Side-chain substitutions in a minibinder against an NAD(P)H-dependent FMN reductase

The site on this Bacteroidota NAD(P)H-dependent FMN reductase posed a problem of mixed chemistry: a binder had to cover largely nonpolar side chains from both helices and strands while accommodating the charged residues among them. Structures were modelled, and each verdict on whether binding rose, fell or held steady came from computation rather than measurement.

Target sequence: MPSTKILAITGSTRSNSSNFKILQYISNHLKAEFEVEIFENIASLPHFNPDLDTENPPQEIISFRNKIEQSDGVLICTPEYVFSLPGSLKNALEWCVSTTIFSDKKTGLITASASGEMGHEQLLLIMKTLEARFDDRTQFLI

Starting design, a minibinder of 63 residues: KKKKKKKKKKKKKNKDDDDDDDFLFEALESNDDFLDELLIMLFDLFDMSGEDIKEKIAAIRRR

Here is the predicted structure of the unmutated complex.
């Protein structure tokens, strides 16, 4: 059987982030069970602009949406920056609002931060609005 | 749960550095229960958890 494909996304923009290391740990230990791709270009996505959200958006956005759509599930592991999601992650998710790529998509939601309660609540609200599939067992505030 | 966090050893300014996270990943590497829960979440996501999930995860960690 083909391996289950997971697209892993971190909101962190720091070198050596624990959020990135968490994703690497998962990828390394579950190679036999899952094909994990860690998306490394979140900070380079263009700023969301609804004027550009047409049938032909920027190529980076097309590629990003395709990776989500082609995955069997998405795993987001992010810190809280300034009471919310990191701006890079929020920007990426704004580009997804006009699509159905997250609808019923199995999505794991991890917030790994020294104090991430507010960011985690907002992440859950955003992903619920995108209609991602998750529940209490697949969301994790560290 | 007793978390073996090296509190105060690296006197930090506050928690305005939400990604200053040596303690978070260090705790991950040193806490088998935490590691297990992290891996189990992935299996739960795809409805792959079973009655023997704890044994399965322990075997995975030994690889």
């Amino acid at each position: 059987m083909p391996s289950t494909k997971i697209l892993a996304i971190t909101g962190s923009t720091r070198s050596n982030s624990s959020n990135f290391k968490i994703l690497q740990y998962i990828s390394n230990h579950l190679k036999a069970e899952f094909e994990v791709e860690i998306f490394e270009n979140i900070a380079s996505l263009p700023h969301f602009n609804p004027d550009l959200d047409t049938e032909n958006p920027p190529q980076e956005i097309i590629s990003f949406r395709n990776k989500i759509e082609q995955s069997d599930g998405v795993l987001i592991c992010t810190p809280e920056y300034v009471f919310s999601l990191p701006g890079s992650l929020k920007n990426a998710l704004e580009w997804c609002v006009s699509t159905t790529i997250f609808s019923d998509k199995k999505t794991g939601l991890i917030t790994a931060s020294a104090s991430g309660e507010m960011g985690h609540e907002q992440l859950l609200l955003i992903m619920k609005t995108l209609e991602a599939r998750f529940d209490d067992r697949t969301q994790f505030l560290i | 749960k007793k978390k073996k966090k090296k509190k105060k050893k690296k006197k930090k300014k506050n928690k305005d550095d939400d990604d200053d996270d040596d303690f978070l990943f260090e705790a991950l590497e040193s806490n088998d229960d935490f590691l297990d829960e992290l891996l189990i979440m992935l299996f739960d996501l795809f409805d792959m958890s079973g009655e023997d999930i704890k044994e399965k995860i322990a075997a995975i960690r030994r690889r």

In the starting model, the binder's second helix supplied most of the interface. Its L38, L39, L42 and F43 lay along the target surface formed by I26, L30 and F34, while its M41, L45 and F46 reached the target's strands. The first helix set binder F25 near target I22, and the third passed target H29. Each variant was made from the running best and compared with it. All substitutions refer to the binder.

F25H+L42F had lower predicted affinity than the starting design. Binder F25 had rested against target S18, K21, I22 and Y25, with a backbone hydrogen bond to S18, whereas the more polar histidine made no lasting contact. Phenylalanine at position 42 kept the leucine's contacts with target I6, I26, L30 and F34 but lost L75. The rigid ring may have fitted poorly there, although either substitution could have been responsible.

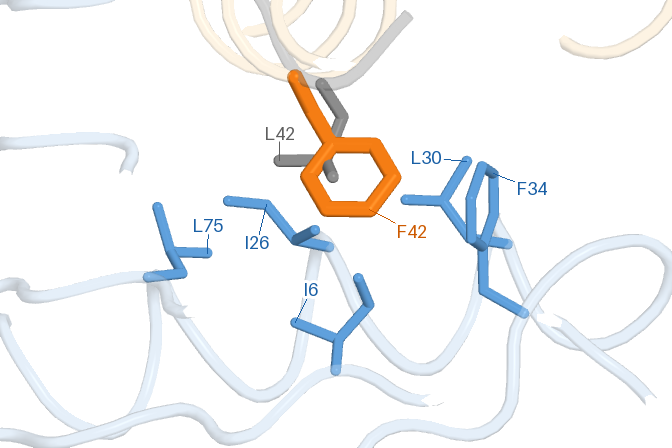
L42F among target I6, I26, L30, F34 and L75, with the old side chain in gray, the new one in orange and target residues in blue. Only one of the repeated predictions is pictured each time, with dashes for its possible hydrogen bonds; the text goes by what most predictions agree on, which may be fewer bonds.

E37D+L38F was also predicted to diminish binding. Binder L38 had touched target I26 and F140; the phenylalanine kept I26 but exchanged F140 for I22 and I110. Binder D37 settled against target F140, which the glutamate had only grazed. Binder L39 and F43 lost target Y25 and L30, respectively, suggesting that the pair disturbed the seating of the helix.

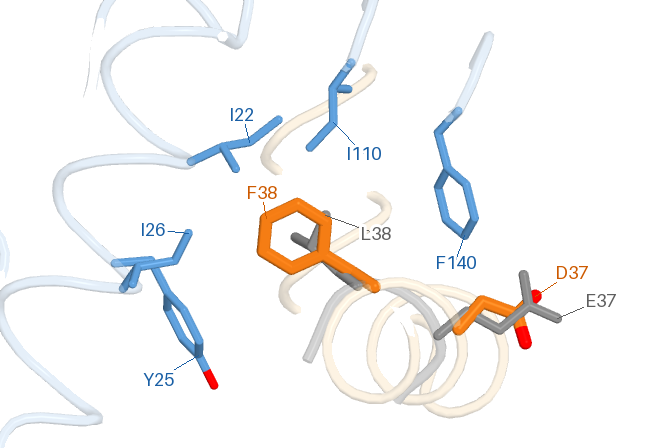
L38F and E37D with target I22, Y25, I26, I110 and F140.

With F46L+M48L, predicted binding was weaker. The smaller leucine at position 46 retained target T4, I6 and F34 but no longer reached D72, G73 or K106, while position 48 met target F34 as before. Losing the ring's broad coverage seemed the likelier cause, and a new salt bridge from binder D47 to target K106 did not make up the difference.

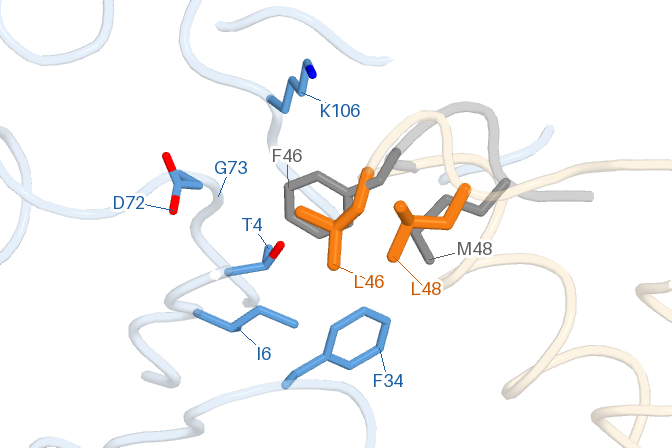
F46L and M48L beside target T4, I6, F34, D72, G73 and K106.

K15Q+I60M lowered predicted affinity. Binder K15, in the long N-terminal loop, had no regular partner, whereas I60 in the third helix had leaned on target H29 and L30. The variant could not be placed reliably on the target, so its contacts offered no explanation.

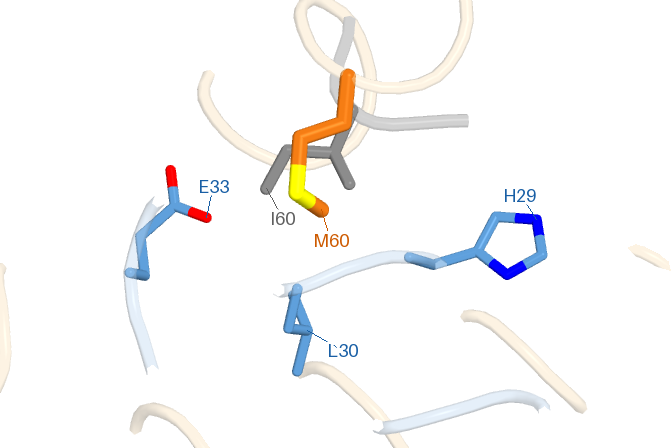
I60M near target H29, L30 and E33.

Predicted binding was likewise weaker for E37V+L45I, leaving the starting design as the running best. Binder V37 lay against target F140, and I45 added target G108 to the leucine's K106, T107 and T138. However, binder L39, F43 and F46 lost target Y25, L30 and K106, respectively. Both new residues branch close to the backbone, which may have been awkward at these points on the helix.

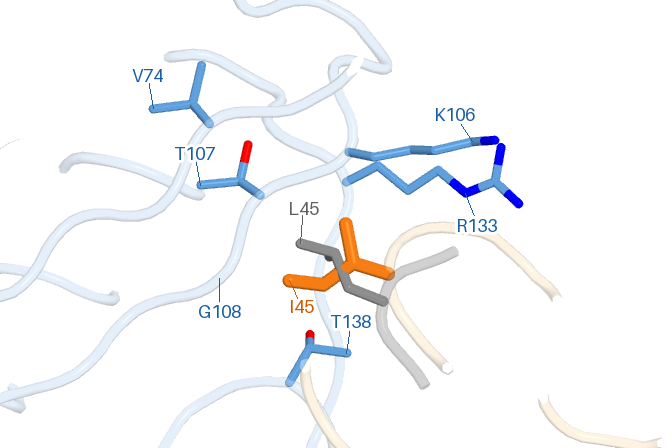
L45I with target V74, K106, T107, G108, R133 and T138.

D44N+L45M was predicted to boost binding greatly and became the running best. Binder N44 stayed against target R137, while M45 kept target T107 and T138 and traded K106 for G108. Farther away, binder E29 gained target Y25 and binder F34 gained target I22 and Y25, although binder L39 lost target Y25 and binder L42 lost target L30 and F34. Flexible, unbranched methionine may have let the helix settle differently against the strands. Reaching target G108 was not a sufficient explanation, since isoleucine had done so too, and the effect of removing the charge at position 44 was not separated from that of the methionine.

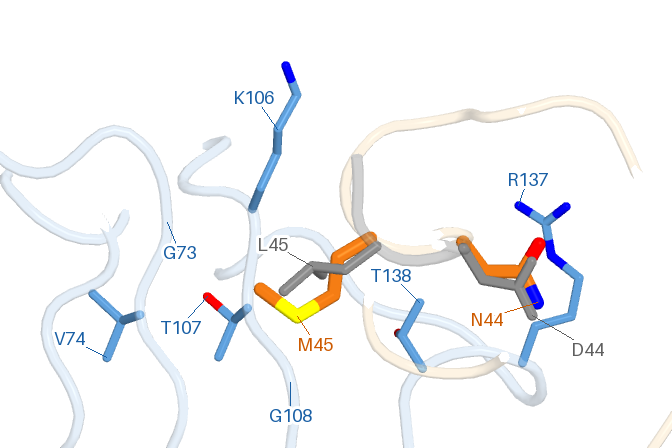
L45M and D44N with target K106, T107, G108, R137, T138 and their neighbours.

K4L+N44S left predicted affinity about level with the new running best and was not kept. Neither residue at loop position 4 engaged the target consistently. Binder S44 remained against target R137 and added a hydrogen bond to it, while binder L38 and M41 lost target I22 and Q139, respectively. A smaller polar residue thus appeared acceptable at position 44.

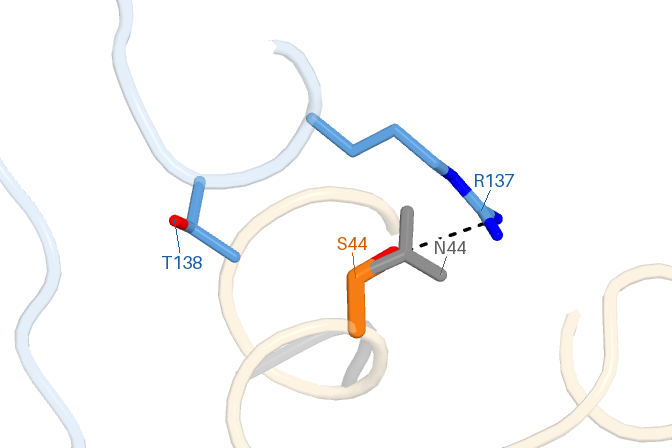
N44S beside target R137 and T138.

For F25L+F34H, predicted affinity was lower. Of the target residues that binder F25 had touched, leucine retained only K21. Binder F34 had covered target I22, Y25, F140 and I142, but histidine merely brushed F140. The binder shifted, picking up contacts from its acidic loop to target S17, S18 and K21. A polar ring probably suited the nonpolar patch at binder position 34 poorly, though the two substitutions were confounded.

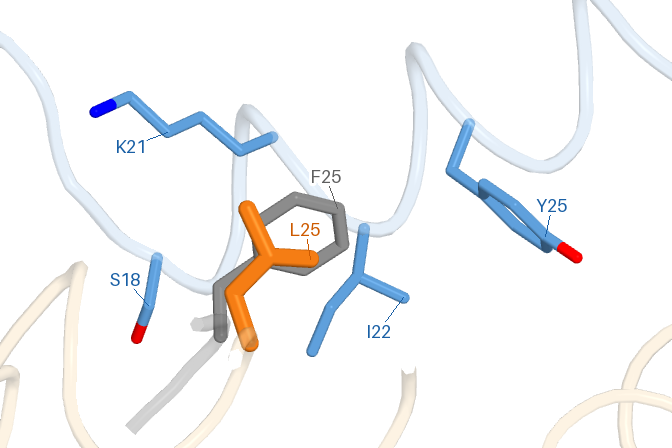
F25L with target S18, K21, I22 and Y25.

L39I+F43V gave weaker predicted binding. Isoleucine preserved the contact between binder position 39 and target L30, but valine fell short of target L30, E33 and F34, all of which binder F43 had reached. Binder L42 and M48 picked up target F34, apparently without replacing what the larger ring had supplied.

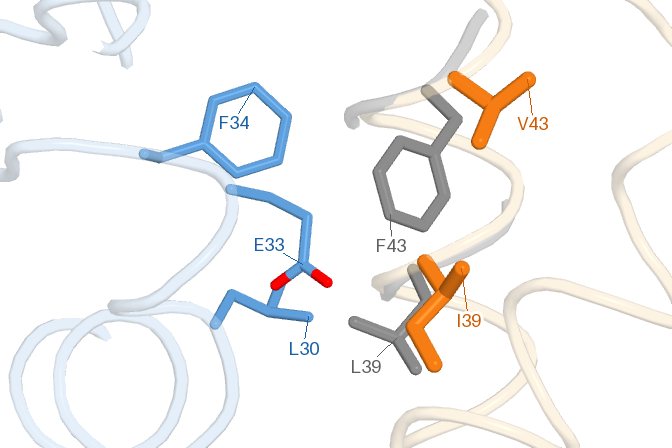
F43V and L39I facing target L30, E33 and F34.

F25A+M41L made little difference to predicted binding, and the running best stood. Binder L41 matched the methionine's contacts with target I110, T138 and Q139. Alanine gave up all those of binder F25, but the binder moved so that its L28 met target K21 and I22, perhaps in compensation. The ring at position 25 therefore looked dispensable here, casting more suspicion on L42F and F34H in the earlier pairs.

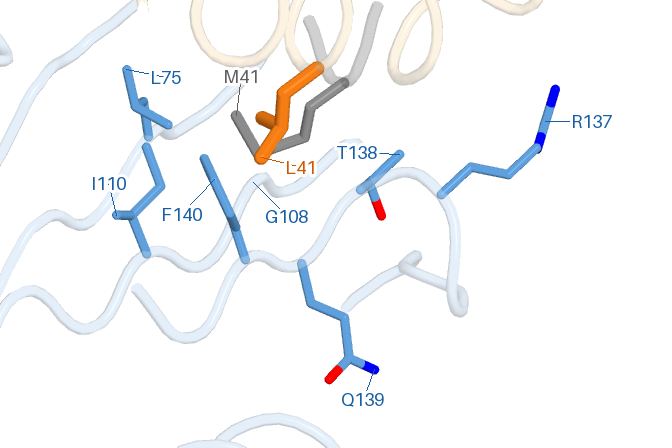
M41L with target L75, I110, T138, Q139 and adjacent residues.

K3L+F43R was predicted to diminish binding sharply. Binder position 3 had no stable partner before or after, whereas arginine at position 43 abandoned target L30, E33 and F34 and formed no lasting salt bridge with that glutamate. As in the valine variant, binder L38, M41 and L42 also lost contacts. Both results pointed to a need for a large nonpolar side chain at position 43.

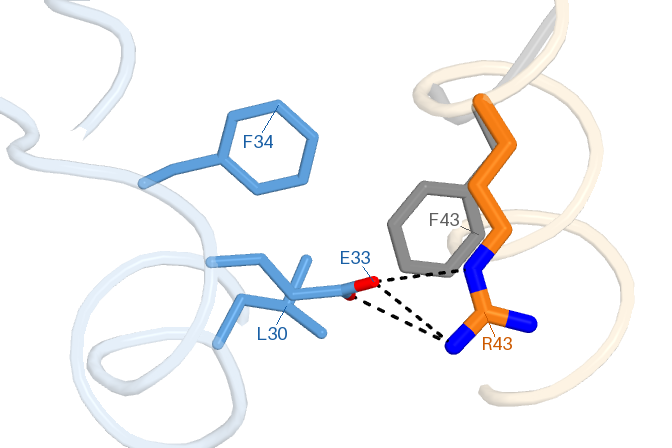
F43R near target L30, E33 and F34.

Predicted affinity was essentially unchanged by K13E+K15R, which was set aside. Both positions lay in the binder's N-terminal loop and held no persistent contact in either design, which probably explained why even a charge reversal was tolerated.

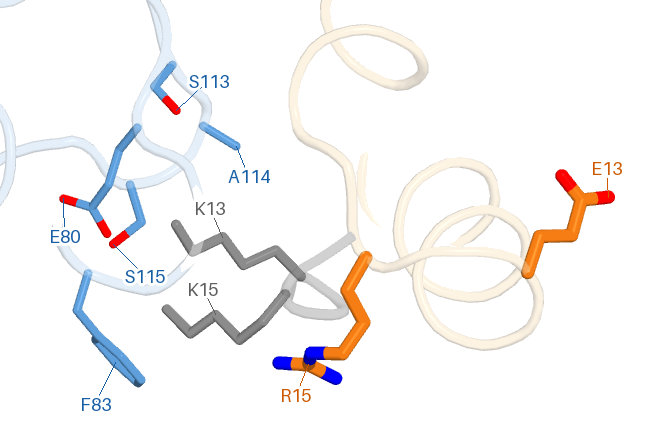
K15R and K13E with target E80, F83, S113, A114 and S115.

With K4L+L42I, predicted binding was stronger, and this variant became the running best. Binder L42 had by then touched only target I26 and L75; isoleucine kept both and recovered L30 and F34. Binder L4 also reached target F140, which the lysine had not. Isoleucine has the same volume as leucine, so a better match of shape to this nonpolar pocket was a plausible cause. K4L had brought no gain in its earlier pairing, but a contribution here could not be excluded.

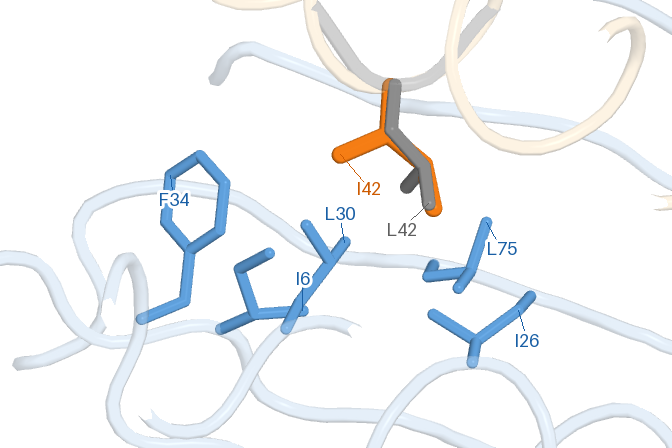
L42I among target I6, I26, L30, F34 and L75.

K2G+K3I had about the same predicted affinity as this running best and was not carried forward. Glycine removed the glancing contacts of binder K2 with target F140 and L141, and position 3 remained unengaged. Binder L4 lost target F140 without evident cost, which favored L42I as the source of the preceding gain.

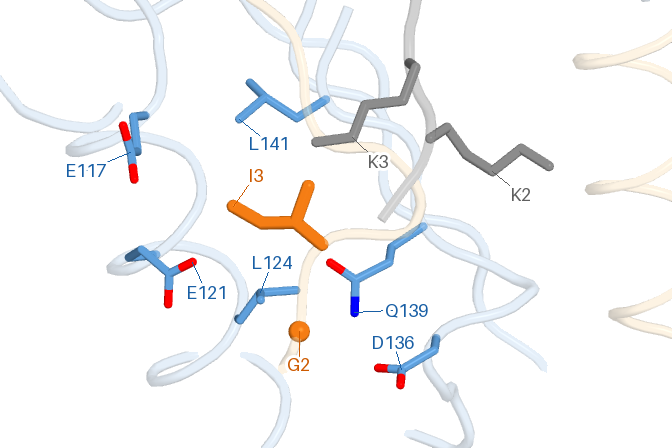
K3I and K2G, with the old binder overlaid on the new pose, alongside target E117, E121, L124, D136, Q139 and L141.

Predicted binding held steady with K6F+E37N. Binder F6 found target F140, where the lysine had lacked a partner, and N37 touched the same ring just as the glutamate had. The charge at position 37 seemed unnecessary, and a contact from a presumably mobile loop appeared to add little.

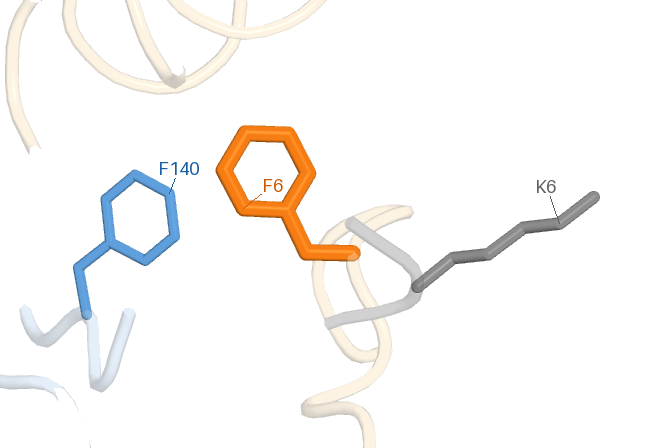
K6F and target F140, with the old binder overlaid on the new pose.

K6F+N44S also left predicted affinity much as it was. This time binder F6 made no sustained contact, suggesting that its meeting with target F140 had been incidental. Serine again took the asparagine's place against target R137, though without the hydrogen bond seen earlier.

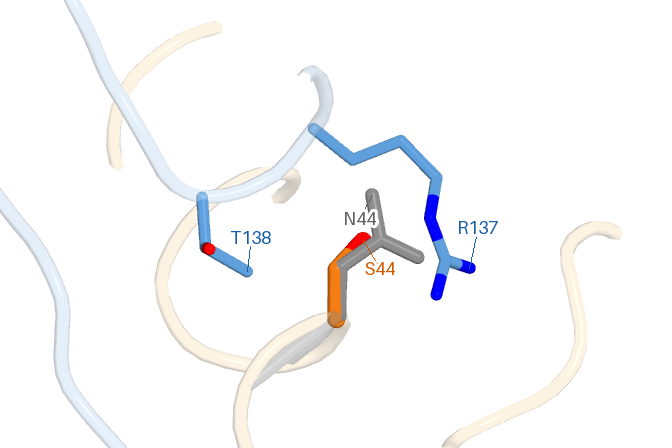
N44S next to target R137 and T138.

M41L+N44S was predicted neither to boost nor to diminish binding appreciably. Binder L41 retained target I110, T138 and Q139, binder S44 retained target R137, and binder M45 gained target G73. Each substitution preserved the general character of its side chain, nonpolar or neutral polar, which was probably enough at these positions.

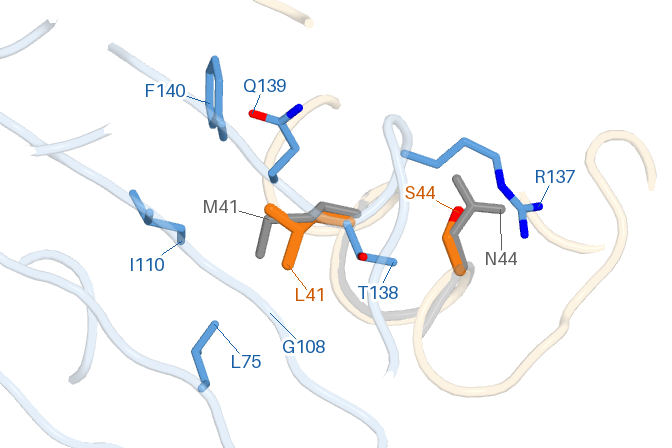
M41L and N44S with target I110, R137, T138, Q139 and surrounding residues.

For K11L+M41L, predicted binding was again comparable to that of the running best. Loop position 11 stayed free of the target as either lysine or leucine. Binder L41 once more reproduced the methionine's contacts, and binder M45 again touched target G73, reinforcing the view that leucine and methionine were interchangeable at position 41.

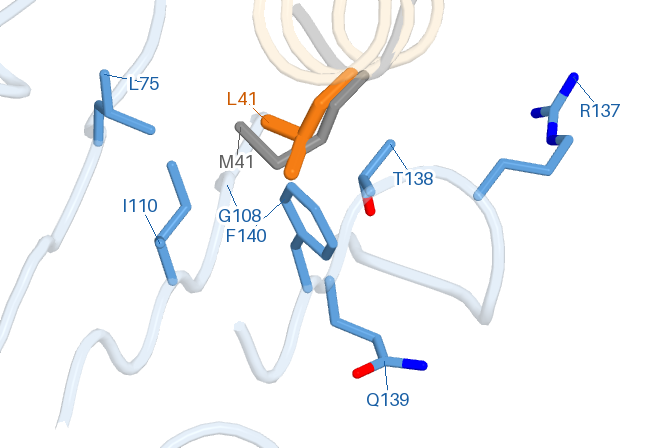
M41L beside target L75, G108, I110, R137, T138, Q139 and F140.

K15M+D19E produced no clear change in predicted affinity and was not adopted. Binder M15, like the lysine, found no regular partner. Binder D19 had skimmed target N19, P79 and A112, and the longer glutamate rested on P79 and Y81, while binder L4 let go of target F140. Rearranging the loop's contacts again seemed to matter little.

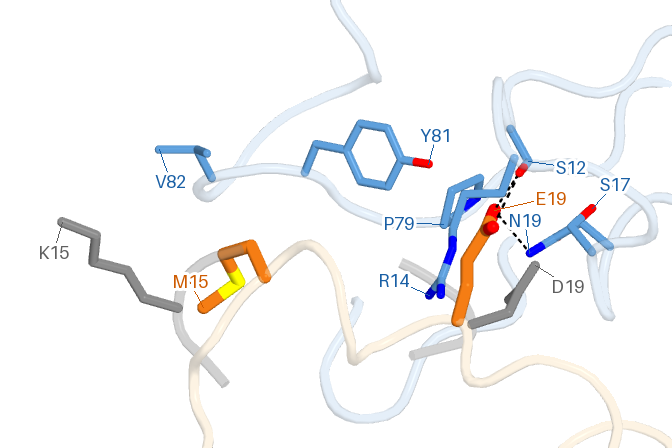
D19E and K15M with target S12, R14, S17, N19, P79, Y81 and V82.

The best design overall carried K4L+L42I+D44N+L45M. Its predicted binding was far stronger than that of the starting design, and its interface was modelled with confidence.

Final sequence: KKKLKKKKKKKKKNKDDDDDDDFLFEALESNDDFLDELLIMIFNMFDMSGEDIKEKIAAIRRR

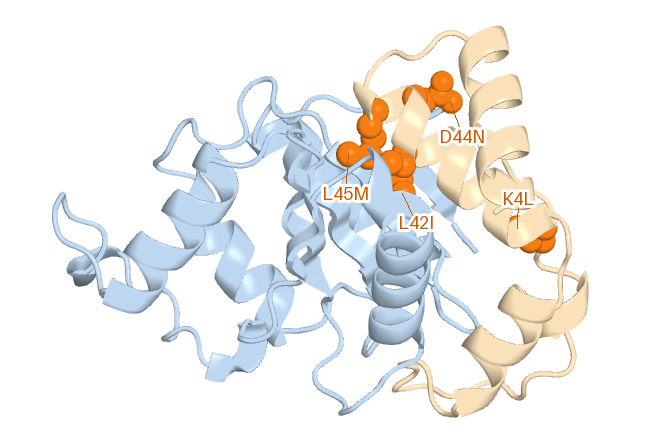
The whole final complex, with the target in pale blue, the binder in pale orange and side chains that differ from the start as orange spheres.

Taken together, the predictions favored a binder whose second helix presented a closely fitted nonpolar face across the target's helix and strands. That face had phenylalanine at binder position 34 over target I22, Y25, F140 and I142, at position 43 against target L30, E33 and F34, and at position 46 between target T4, I6 and K106. Between the rings, the favored side chains were aliphatic: leucine at 38, methionine or leucine at 41, and isoleucine at 42 in the pocket lined by target I26, L30, F34 and L75. Methionine at 45, on target T107, G108 and T138, was favored in combination with a neutral polar residue, asparagine or serine, at 44 beside target R137.

Because substitutions came in pairs, these assignments remained inferences. With that limit, the predictions argued against shrinking the rings at binder positions 43 and 46, placing a polar residue at 34, introducing rings at 38 or 42, combining valine at 37 with isoleucine at 45, and above all putting arginine at 43. They also tentatively favored keeping isoleucine at 60. Binder F25 could be spared in a model where a neighbour covered part of its patch, and extra contacts from the N-terminal loop brought no dependable gain in predicted binding.